Side-chain substitutions in a nanobody modelled against a Breznakia MarR regulator

A methionine on one helix of the target lay among three aromatic side chains of the starting nanobody, forming a nonpolar patch in a site otherwise rich in charged and polar residues. The target was a DNA-binding MarR family transcriptional regulator from Breznakia.

Target sequence: MDVTLIEKCERLSAETNELAFALMRPFYEEYGINYLKLSVLREISKSDSITLNMLANKLSKAAANLSVVITTMEEEGYVKRTRSVNDKRITFIQIDKKGKEISEKSYNYIAEVFDNVLSNGNELDVLVKALEDYRDKLLTAIEK

Starting nanobody sequence: EVQLVESGGGLVQAGGSLRLSCVASGIKLSRLWSAWYRQPPGNERDWVATIYILNLYYADSVKGRFTVSRDNAKNTLYLQMNSLEPEDTATYYCWDRDKQIWGQGTLVTVSS

Computed backbone of the complex, before any changes:
């Protein structure tokens, strides 16, 4: 195994994340939203049954710190706390009207940015497949 | 064809146990985020348990009685249900977040 390729993968992943953030910075500044808040919206849009603890784990944040962010986002109209129908002690974090609107705008912004730099090909399909395969290998290692 | 199929439901007396299985075909179960839901008769579907990688989450009403687990070699999600109560009577569904698909459900009836 060539461990220099593993190090290169880690370095390239960090660099691509930094570049993706830089591409999104005009969007963050225009709408007054940051990366963490937008990440929350994207995660909770995929399920209506996400608790604070699940979200904190997924986002690698301490639950107490994320709780403050969620409270702020609720005040801003991005999210709402909803109780489980059959277990009122369970509180889910769900997307609210303003959150849906800003999430849609973020996807439109991303599409516009990439329309300018990616060809109409399958460039991302190959990358996505390779990343999915690598993720599965990492999961196998974690499960050991 | 891509589908999730639940099994293991049935009639059981209060205090009893059942083990539900959810087998995926045509897809590989996400090793990331899968869940069990239940729909009591005449009520809305409600969350029961989630497995995210190695982390397990439970609704308070089932915590300590139910255990979710996954067997990746068998492409199967499990729900072990112990100390069953009449309030656990429902159709149980498995769900995979990555594929955004539901199973068709398996009925669990708990008699007093």
């Amino acid at each position: 195994m060539d461990v220099t390729l593993i190090e290169k993968c880690e370095r390239l992943s960090a660099e691509t994340n930094e570049l993706a953030f830089a591409l999104m910075r005009p969007f963050y500044e225009e709408y007054g939203i940051n990366y963490l808040k937008l990440s929350v919206l994207r995660e909770i849009s995929k399920s209506d049954s996400i608790t604070l603890n699940m979200l904190a784990n997924k986002l690698s944040k301490a639950a107490a710190n994320l709780s403050v962010v969620i409270t702020t986002m609720e005040e801003e109209g991005y999210v709402k706390r909803t109780r489980s129908v059959n277990d009122k002690r369970i509180t889910f974090i769900q997307i609210d009207k303003k959150g849906k609107e800003i999430s849609e705008k973020s996807y439109n912004y991303i599409a516009e940015v990439f329309d300018n730099v990616l060809s109409n090909g399958n460039e991302l399909d190959v990358l996505v497949k390779a990343l999915e395969d690598y993720r599965d290998k990492l999961l196998t290692a974690i499960e050991k | 064809e891509v589908q999730l199929v639940e099994s293991g439901g049935g009639l059981v007396q209060a205090g009893g146990s059942l083990r539900l299985s959810c087998v995926a075909s045509g897809i590989k179960l996400s090793r990331l985020w899968s869940a069990w839901y239940r729909q009591p008769p005449g009520n809305e579907r409600d969350w029961v348990a989630t497995i995210y990688i190695l982390n397990l989450y439970y609704a308070d009403s089932v915590k300590g009685r139910f255990t979710v687990s996954r067997d990746n070699a068998k492409n199967t999600l499990y729900l072990q249900m112990n100390s069953l109560e009449p309030e656990d009577t429902a159709t149980y569904y498995c769900w995979d977040r990555d594929k955004q698909i539901w199973g068709q459900g398996t009925l669990v009836t708990v008699s007093s």

All structures and binding effects described here were computed, and none was measured. Numbering ran sequentially along each chain and followed no antibody scheme. The methionine was target Met54, and its aromatic neighbours were binder Trp33, Trp47 and Tyr57. Each design was made from, and compared with, the best sequence up to that point, called the working design.

1. The first design combined p.Arg31Asn in CDR1 with p.Arg97Asn in CDR3. Binder Arg31 had touched target Leu139, hydrogen-bonded to Thr140 and the Asp136 backbone, and paired with Glu143; binder Arg97 had formed a salt bridge with target Glu43 and lain against Lys46. Computed binding went down, and no reliable pose emerged. Short, neutral asparagine offered neither the reach nor the charge of arginine, but the effects of the two substitutions could not be separated.

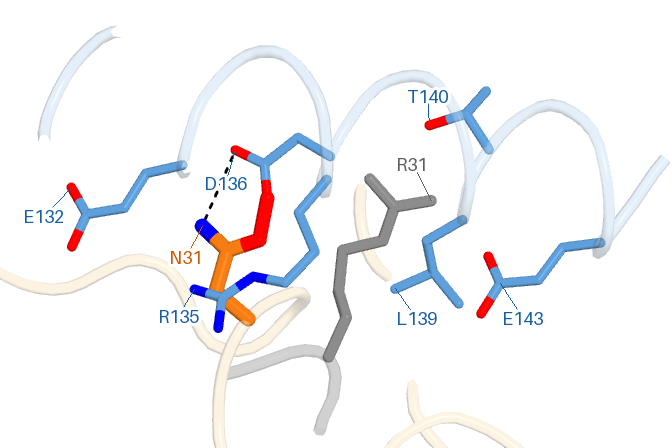
Binder p.Arg31Asn near target Asp136, Leu139, Thr140 and Glu143, with the old side chain gray, the new one orange and target residues blue. Only one of the repeated predictions is pictured each time, with dashes for its possible hydrogen bonds; a bond that most other predictions lack is treated as absent in the text.

2. The substitution p.Arg97Tyr was made alone, replacing the CDR3 arginine that had engaged both the carboxylate and the backbone of target Glu43. It was disfavored by the calculation, which left the nanobody's placement uncertain. Loss of the charge pairing with Glu43 was a plausible cause.

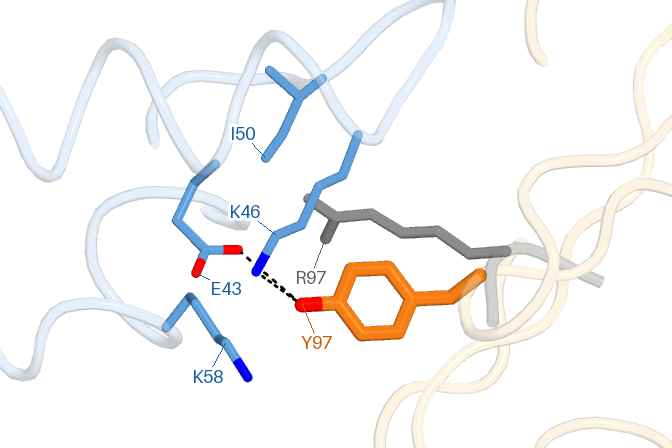
Binder p.Arg97Tyr beside target Glu43, Lys46, Ile50 and Lys58.

3. This design joined p.Tyr52Arg in CDR2 to p.Gln100Leu in CDR3. The tyrosine had rested on target Asn57 and Lys58, and the glutamine had hydrogen-bonded to the backbone of target Lys46. The modelled interaction got much weaker, with no dependable geometry. Arginine may have been repelled by Lys58, and a leucine side chain could not donate a hydrogen bond, so either change might have been responsible.

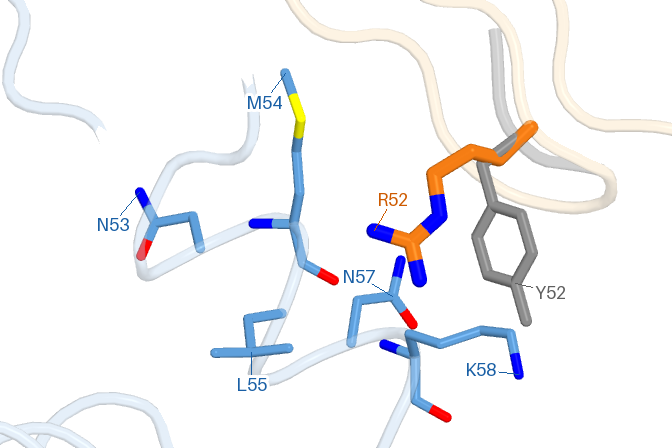
Binder p.Tyr52Arg, laid onto the earlier design's pose, near target Met54, Asn57 and Lys58.

4. In CDR1, p.Trp33Phe reduced the size of a ring that had lain across target Ile50, Met54 and Lys58. The variant was predicted to bind more weakly. Its contacts could not be assigned with confidence, but phenylalanine probably covered less of this surface than the broader indole had.

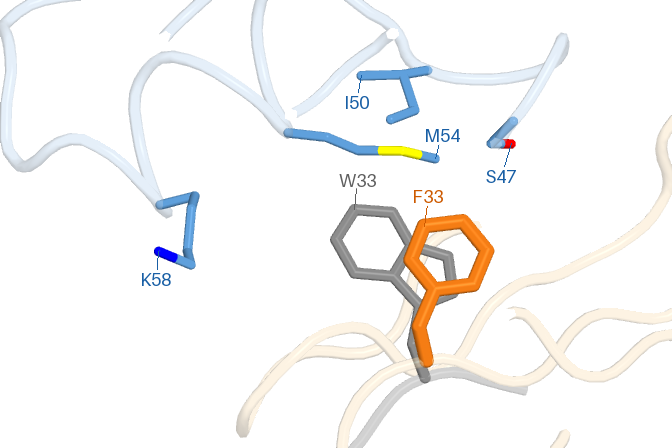
Binder p.Trp33Phe among target Ser47, Ile50, Met54 and Lys58.

5. The substitutions p.Arg31Gln and p.Tyr57Leu came together. Binder Arg31 had contacted the target's C-terminal helix between Asp136 and Glu143, while Tyr57 in CDR2 had covered target Met54 and hydrogen-bonded to target Asn57. Computed binding went down sharply, and the complex had no well-defined arrangement. Two separate parts of the interface had been altered, so this design alone could not locate the cause.

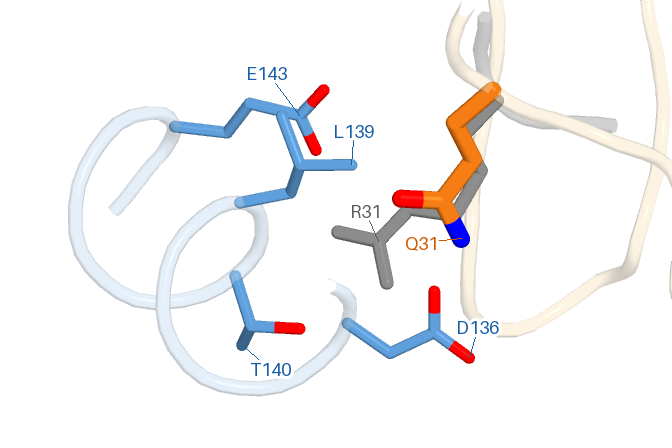
Binder p.Arg31Gln with target Asp136, Leu139, Thr140 and Glu143.

6. The next design carried only p.Tyr57Leu, at the ring that had met target Met54 and Asn57. It was predicted to weaken binding greatly and gave no trustworthy pose. This substitution was therefore enough for a large loss without any change at binder position 31. Leucine remained hydrophobic, which suggested that the flat ring, its hydroxyl or both were needed.

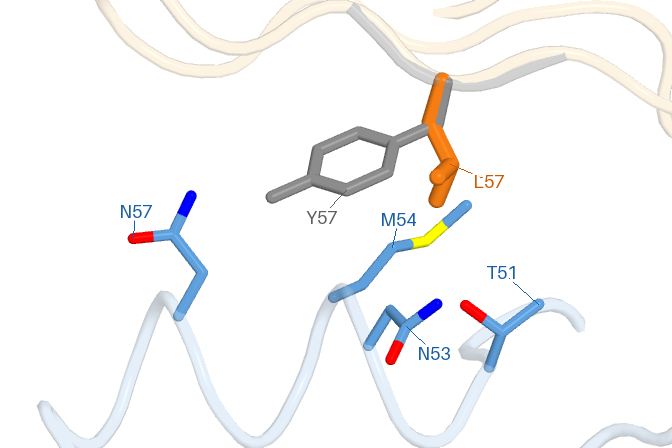
Binder p.Tyr57Leu, superimposed on the earlier design's pose, near target Asn53, Met54 and Asn57.

7. Two neighbouring aromatics were changed by p.Trp33Ala and p.Tyr52Trp. Both had touched target Lys58, with the tryptophan also reaching Ile50 and Met54 and the tyrosine reaching Asn57. The calculation strongly disfavored the pair and did not settle on a binding mode. Removing the indole at position 33 probably uncovered nonpolar surface, in keeping with design 4, although crowding by the larger ring at position 52 could also have contributed.

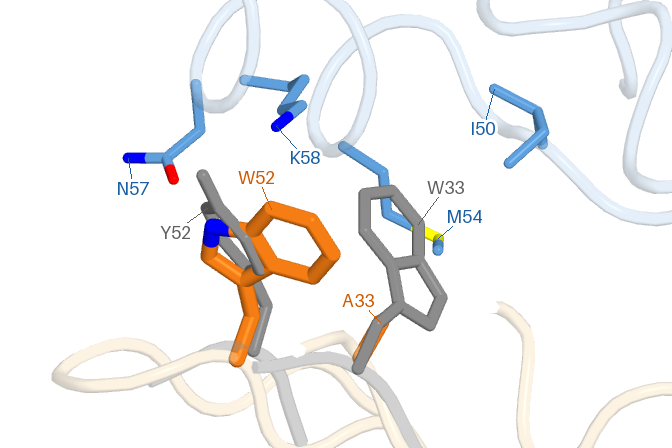
Binder p.Trp33Ala and p.Tyr52Trp with target Ile50, Met54, Asn57 and Lys58.

8. Within CDR2, p.Leu54Lys was paired with p.Asn55Thr. The leucine had only grazed target Ile142 and Glu143, and the asparagine had hydrogen-bonded to target Asn57. The modelled interaction got stronger, and both substitutions entered the working design. Binder Lys54 now lay along target Ile142 and Glu143 and hydrogen-bonded to the Ile142 backbone, whereas Thr55 made little contact with Asn57 in this model. Elsewhere, binder Arg97 came near the similarly charged target Lys58. A long, positive side chain plausibly suited the free carbonyls and acidic residue at the helix end, though neither substitution was tested alone.

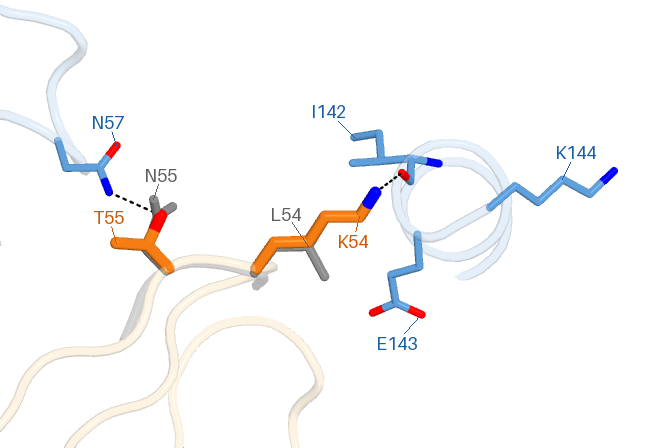
Binder p.Leu54Lys and p.Asn55Thr with target Asn57, Ile142, Glu143 and Lys144.

9. The substitution p.Ala59Gly removed a CDR2 methyl group that had been in marginal contact with target Asp87 and Ile90. Computed binding went up, and the glycine was carried forward. It touched those loop residues just as lightly, but the adjacent binder Asp60 gained contact with target Ile90. Extra room or backbone freedom may have let this segment settle against the loop.

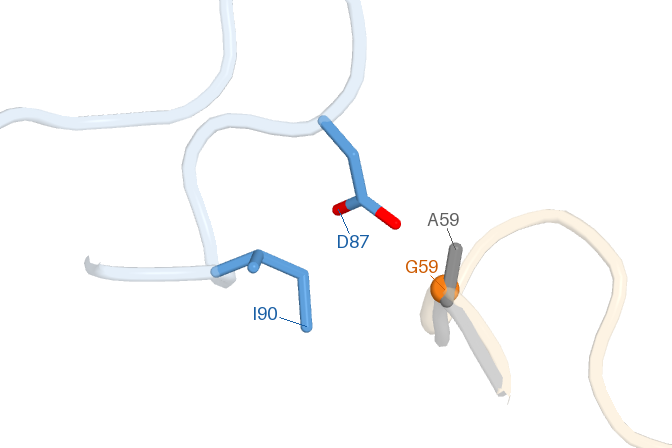
Binder p.Ala59Gly beside target Asp87 and Ile90.

10. With p.Tyr57Ala, the side chain that had covered target Met54 and hydrogen-bonded to target Asn57 was cut to a methyl group. The design was predicted to bind far more weakly, and its orientation was unresolved. As with leucine, the likely explanation was that alanine could not supply the tyrosine's combination of aromatic packing and hydrogen bonding.

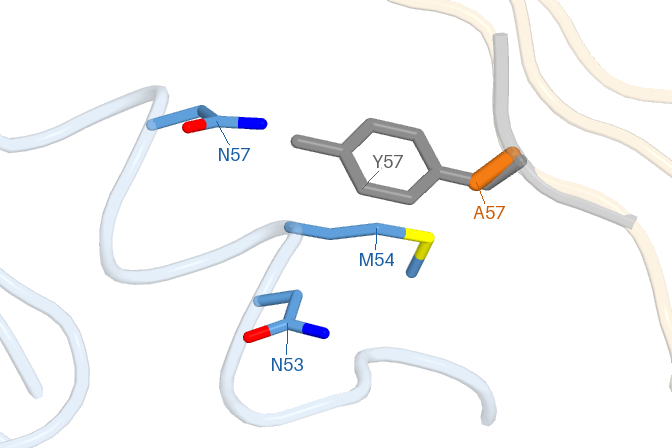
Binder p.Tyr57Ala with target Asn53, Met54 and Asn57.

11. In CDR2, p.Thr50Phe put a large ring in place of a threonine that had just brushed target Met54. It was strongly disfavored by the calculation, and no credible pose was obtained. With binder aromatics already surrounding the methionine, there was probably no room for another.

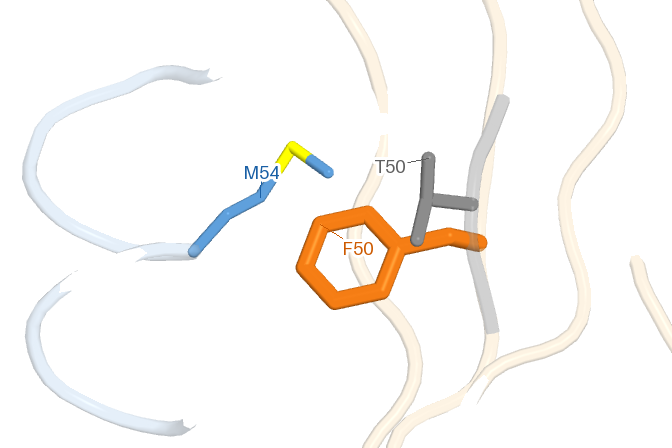
Binder p.Thr50Phe next to target Met54.

12. At the same position on the edge of target Met54, p.Thr50Asp introduced a negative charge with little change in size. Computed binding went down steeply, again without a reliable structure. Bulk was an unlikely cause here, and the cost of burying a carboxylate beside methionine seemed more plausible. Together, the two substitutions pointed to a need for a small, uncharged residue.

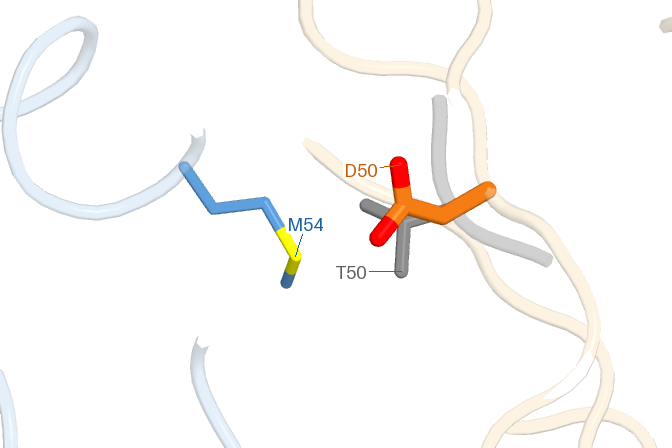
Binder p.Thr50Asp next to target Met54.

13. The CDR3 substitution p.Asp98Lys reversed the charge of a residue that had formed a salt bridge with target Arg135 while lying close to Glu132. The modelled interaction became much weaker, and the new contacts were uncertain. Lysine presumably turned the attraction to Arg135 into repulsion, which any pairing with Glu132 did not offset.

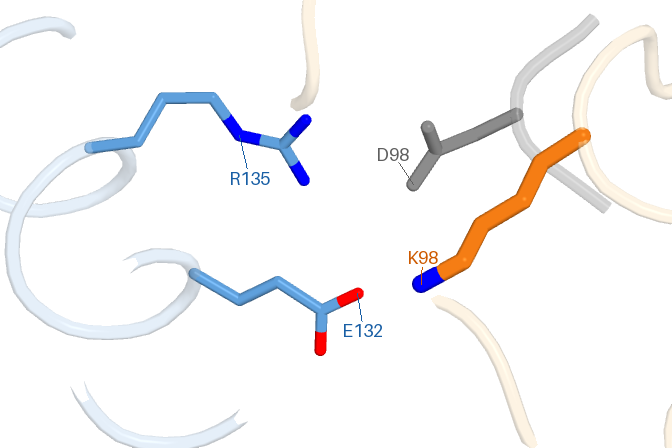
Binder p.Asp98Lys, placed on the earlier design's pose, with target Glu132 and Arg135.

14. The substitution p.Arg97Tyr was repeated in the working design that carried Lys54, Thr55 and Gly59. There the arginine had paired with target Glu43, rested on Lys46 and approached Lys58. The change was predicted to weaken binding. This time the pose could be interpreted: the tyrosine lay against target Lys46 and hydrogen-bonded to it, and binder Tyr37 gained a hydrogen bond to target Ser47. These additions apparently did not make up for the lost interactions with Glu43, even with one less positive charge near the lysines.

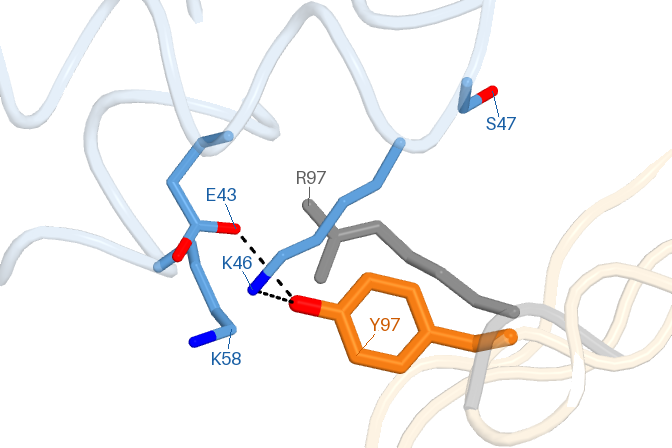
Binder p.Arg97Tyr with target Glu43, Lys46, Ser47 and Lys58.

15. Also in CDR3, p.Gln100Lys replaced an amide that had leaned on target Lys46 and hydrogen-bonded to its backbone. Computed binding went down. The new lysine still touched Lys46 but made no hydrogen bond, and binder Trp95 lost its contacts with target Lys46 and Ser47. Binder Arg97 was also no longer close to target Lys58. The neutral amide may have helped to hold CDR3 against this helix.

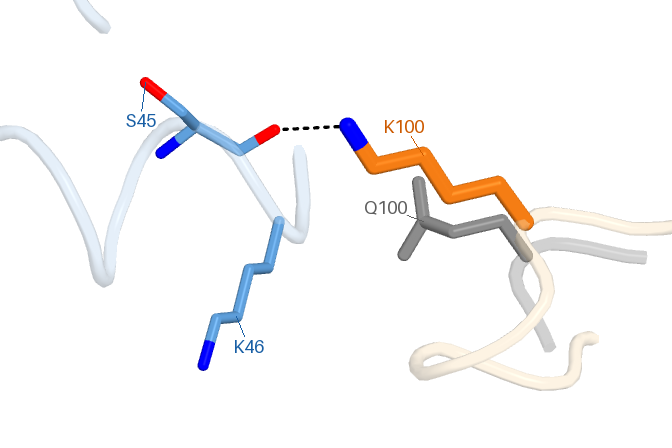
Binder p.Gln100Lys beside target Ser45 and Lys46.

16. In CDR1, p.Arg31Phe replaced an arginine that, in the working design, had touched target Leu139 and hydrogen-bonded to Thr140 and the Asp136 backbone. The variant was predicted to bind much more tightly and became the working design. Phenylalanine itself made no persistent contact with the target. Instead, binder Ser30 gained a hydrogen bond to target Asp136, binder Thr50 closed onto target Met54, and binder Ile53 moved from target Leu139 to Ile142. Binder Trp33 and Lys54 lost contact with target Met54 and Glu143, respectively. The loops may have reseated more favorably, but these exchanges did not clearly explain so large a gain.

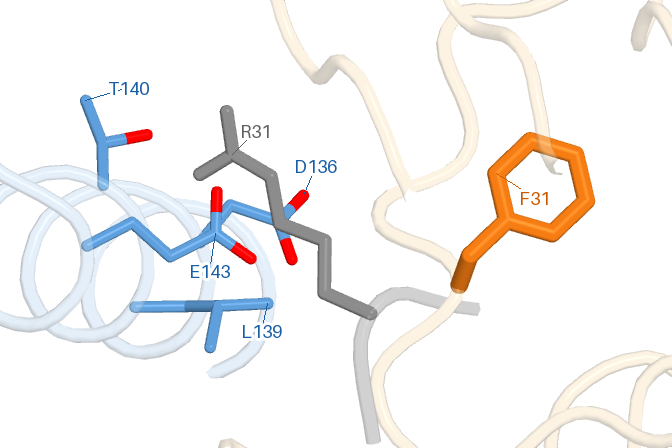
Binder p.Arg31Phe with target Asp136, Leu139, Thr140 and Glu143.

17. This design combined p.Ile53Met and p.Gly59Val in CDR2. The isoleucine had rested on target Ile142, and the glycine had scarcely reached target Asp87 and Ile90. The calculation disfavored the pair. Methionine only skimmed target Leu139, Ile142 and Glu143, valine pressed against Asp87 and Ile90, and binder framework residue Glu44 lost contact with target Val85. Valine may have displaced the loop, consistent with the earlier preference for glycine over alanine, but looser packing at position 53 was equally possible.

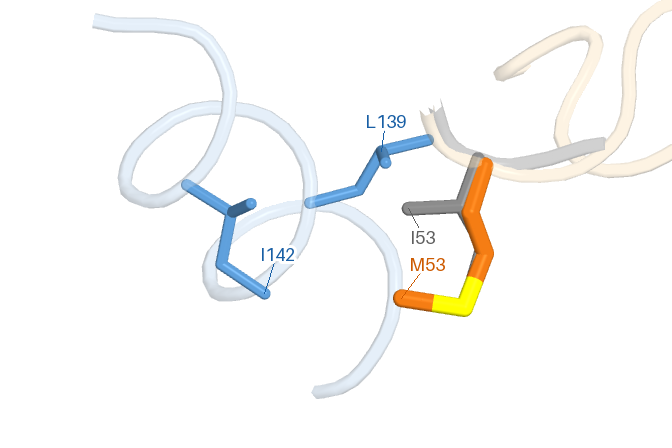
Binder p.Ile53Met near target Leu139 and Ile142.

The best design overall was design 16, which carried p.Arg31Phe, p.Leu54Lys, p.Asn55Thr and p.Ala59Gly. It was predicted to bind far more tightly than the starting nanobody, and its interface was modelled with confidence.

Final nanobody sequence: EVQLVESGGGLVQAGGSLRLSCVASGIKLSFLWSAWYRQPPGNERDWVATIYIKTLYYGDSVKGRFTVSRDNAKNTLYLQMNSLEPEDTATYYCWDRDKQIWGQGTLVTVSS

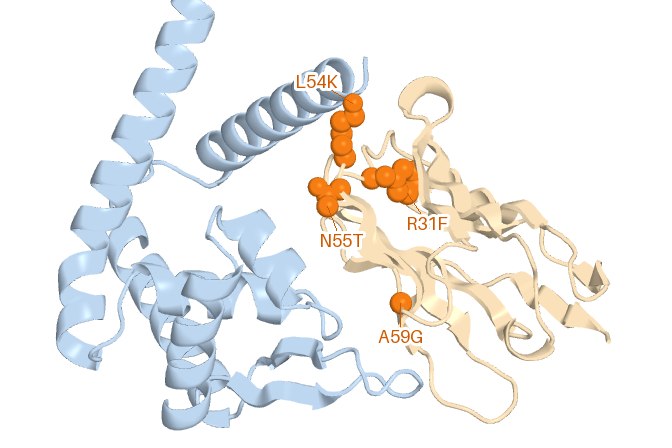
The whole final complex, with the target pale blue, the binder pale orange and side chains that differ from the start as orange spheres.

Taken together, the predictions favored a binder that met target Ile50, Met54, Asn57 and Lys58 with aromatic side chains. The evidence was clearest for tyrosine at binder position 57 and tryptophan at 33, with a small, neutral threonine at 50; Tyr52 was changed only alongside other residues. In CDR3, they favored Arg97 opposite target Glu43, Asp98 opposite target Arg135 and Gln100 at the backbone of target Lys46. Binder framework residues, including Tyr37, Asp46 and Trp47, also formed part of the modelled interface but were never varied.

The predicted gains came at the margins: glycine at binder position 59 beside the target loop, Lys54 together with Thr55, and phenylalanine at 31, where the arginine's polar contacts were dispensable. The calculation disfavored shrinking the central aromatics, placing bulk or negative charge at position 50, and giving up the CDR3 salt bridges or the glutamine's hydrogen bond.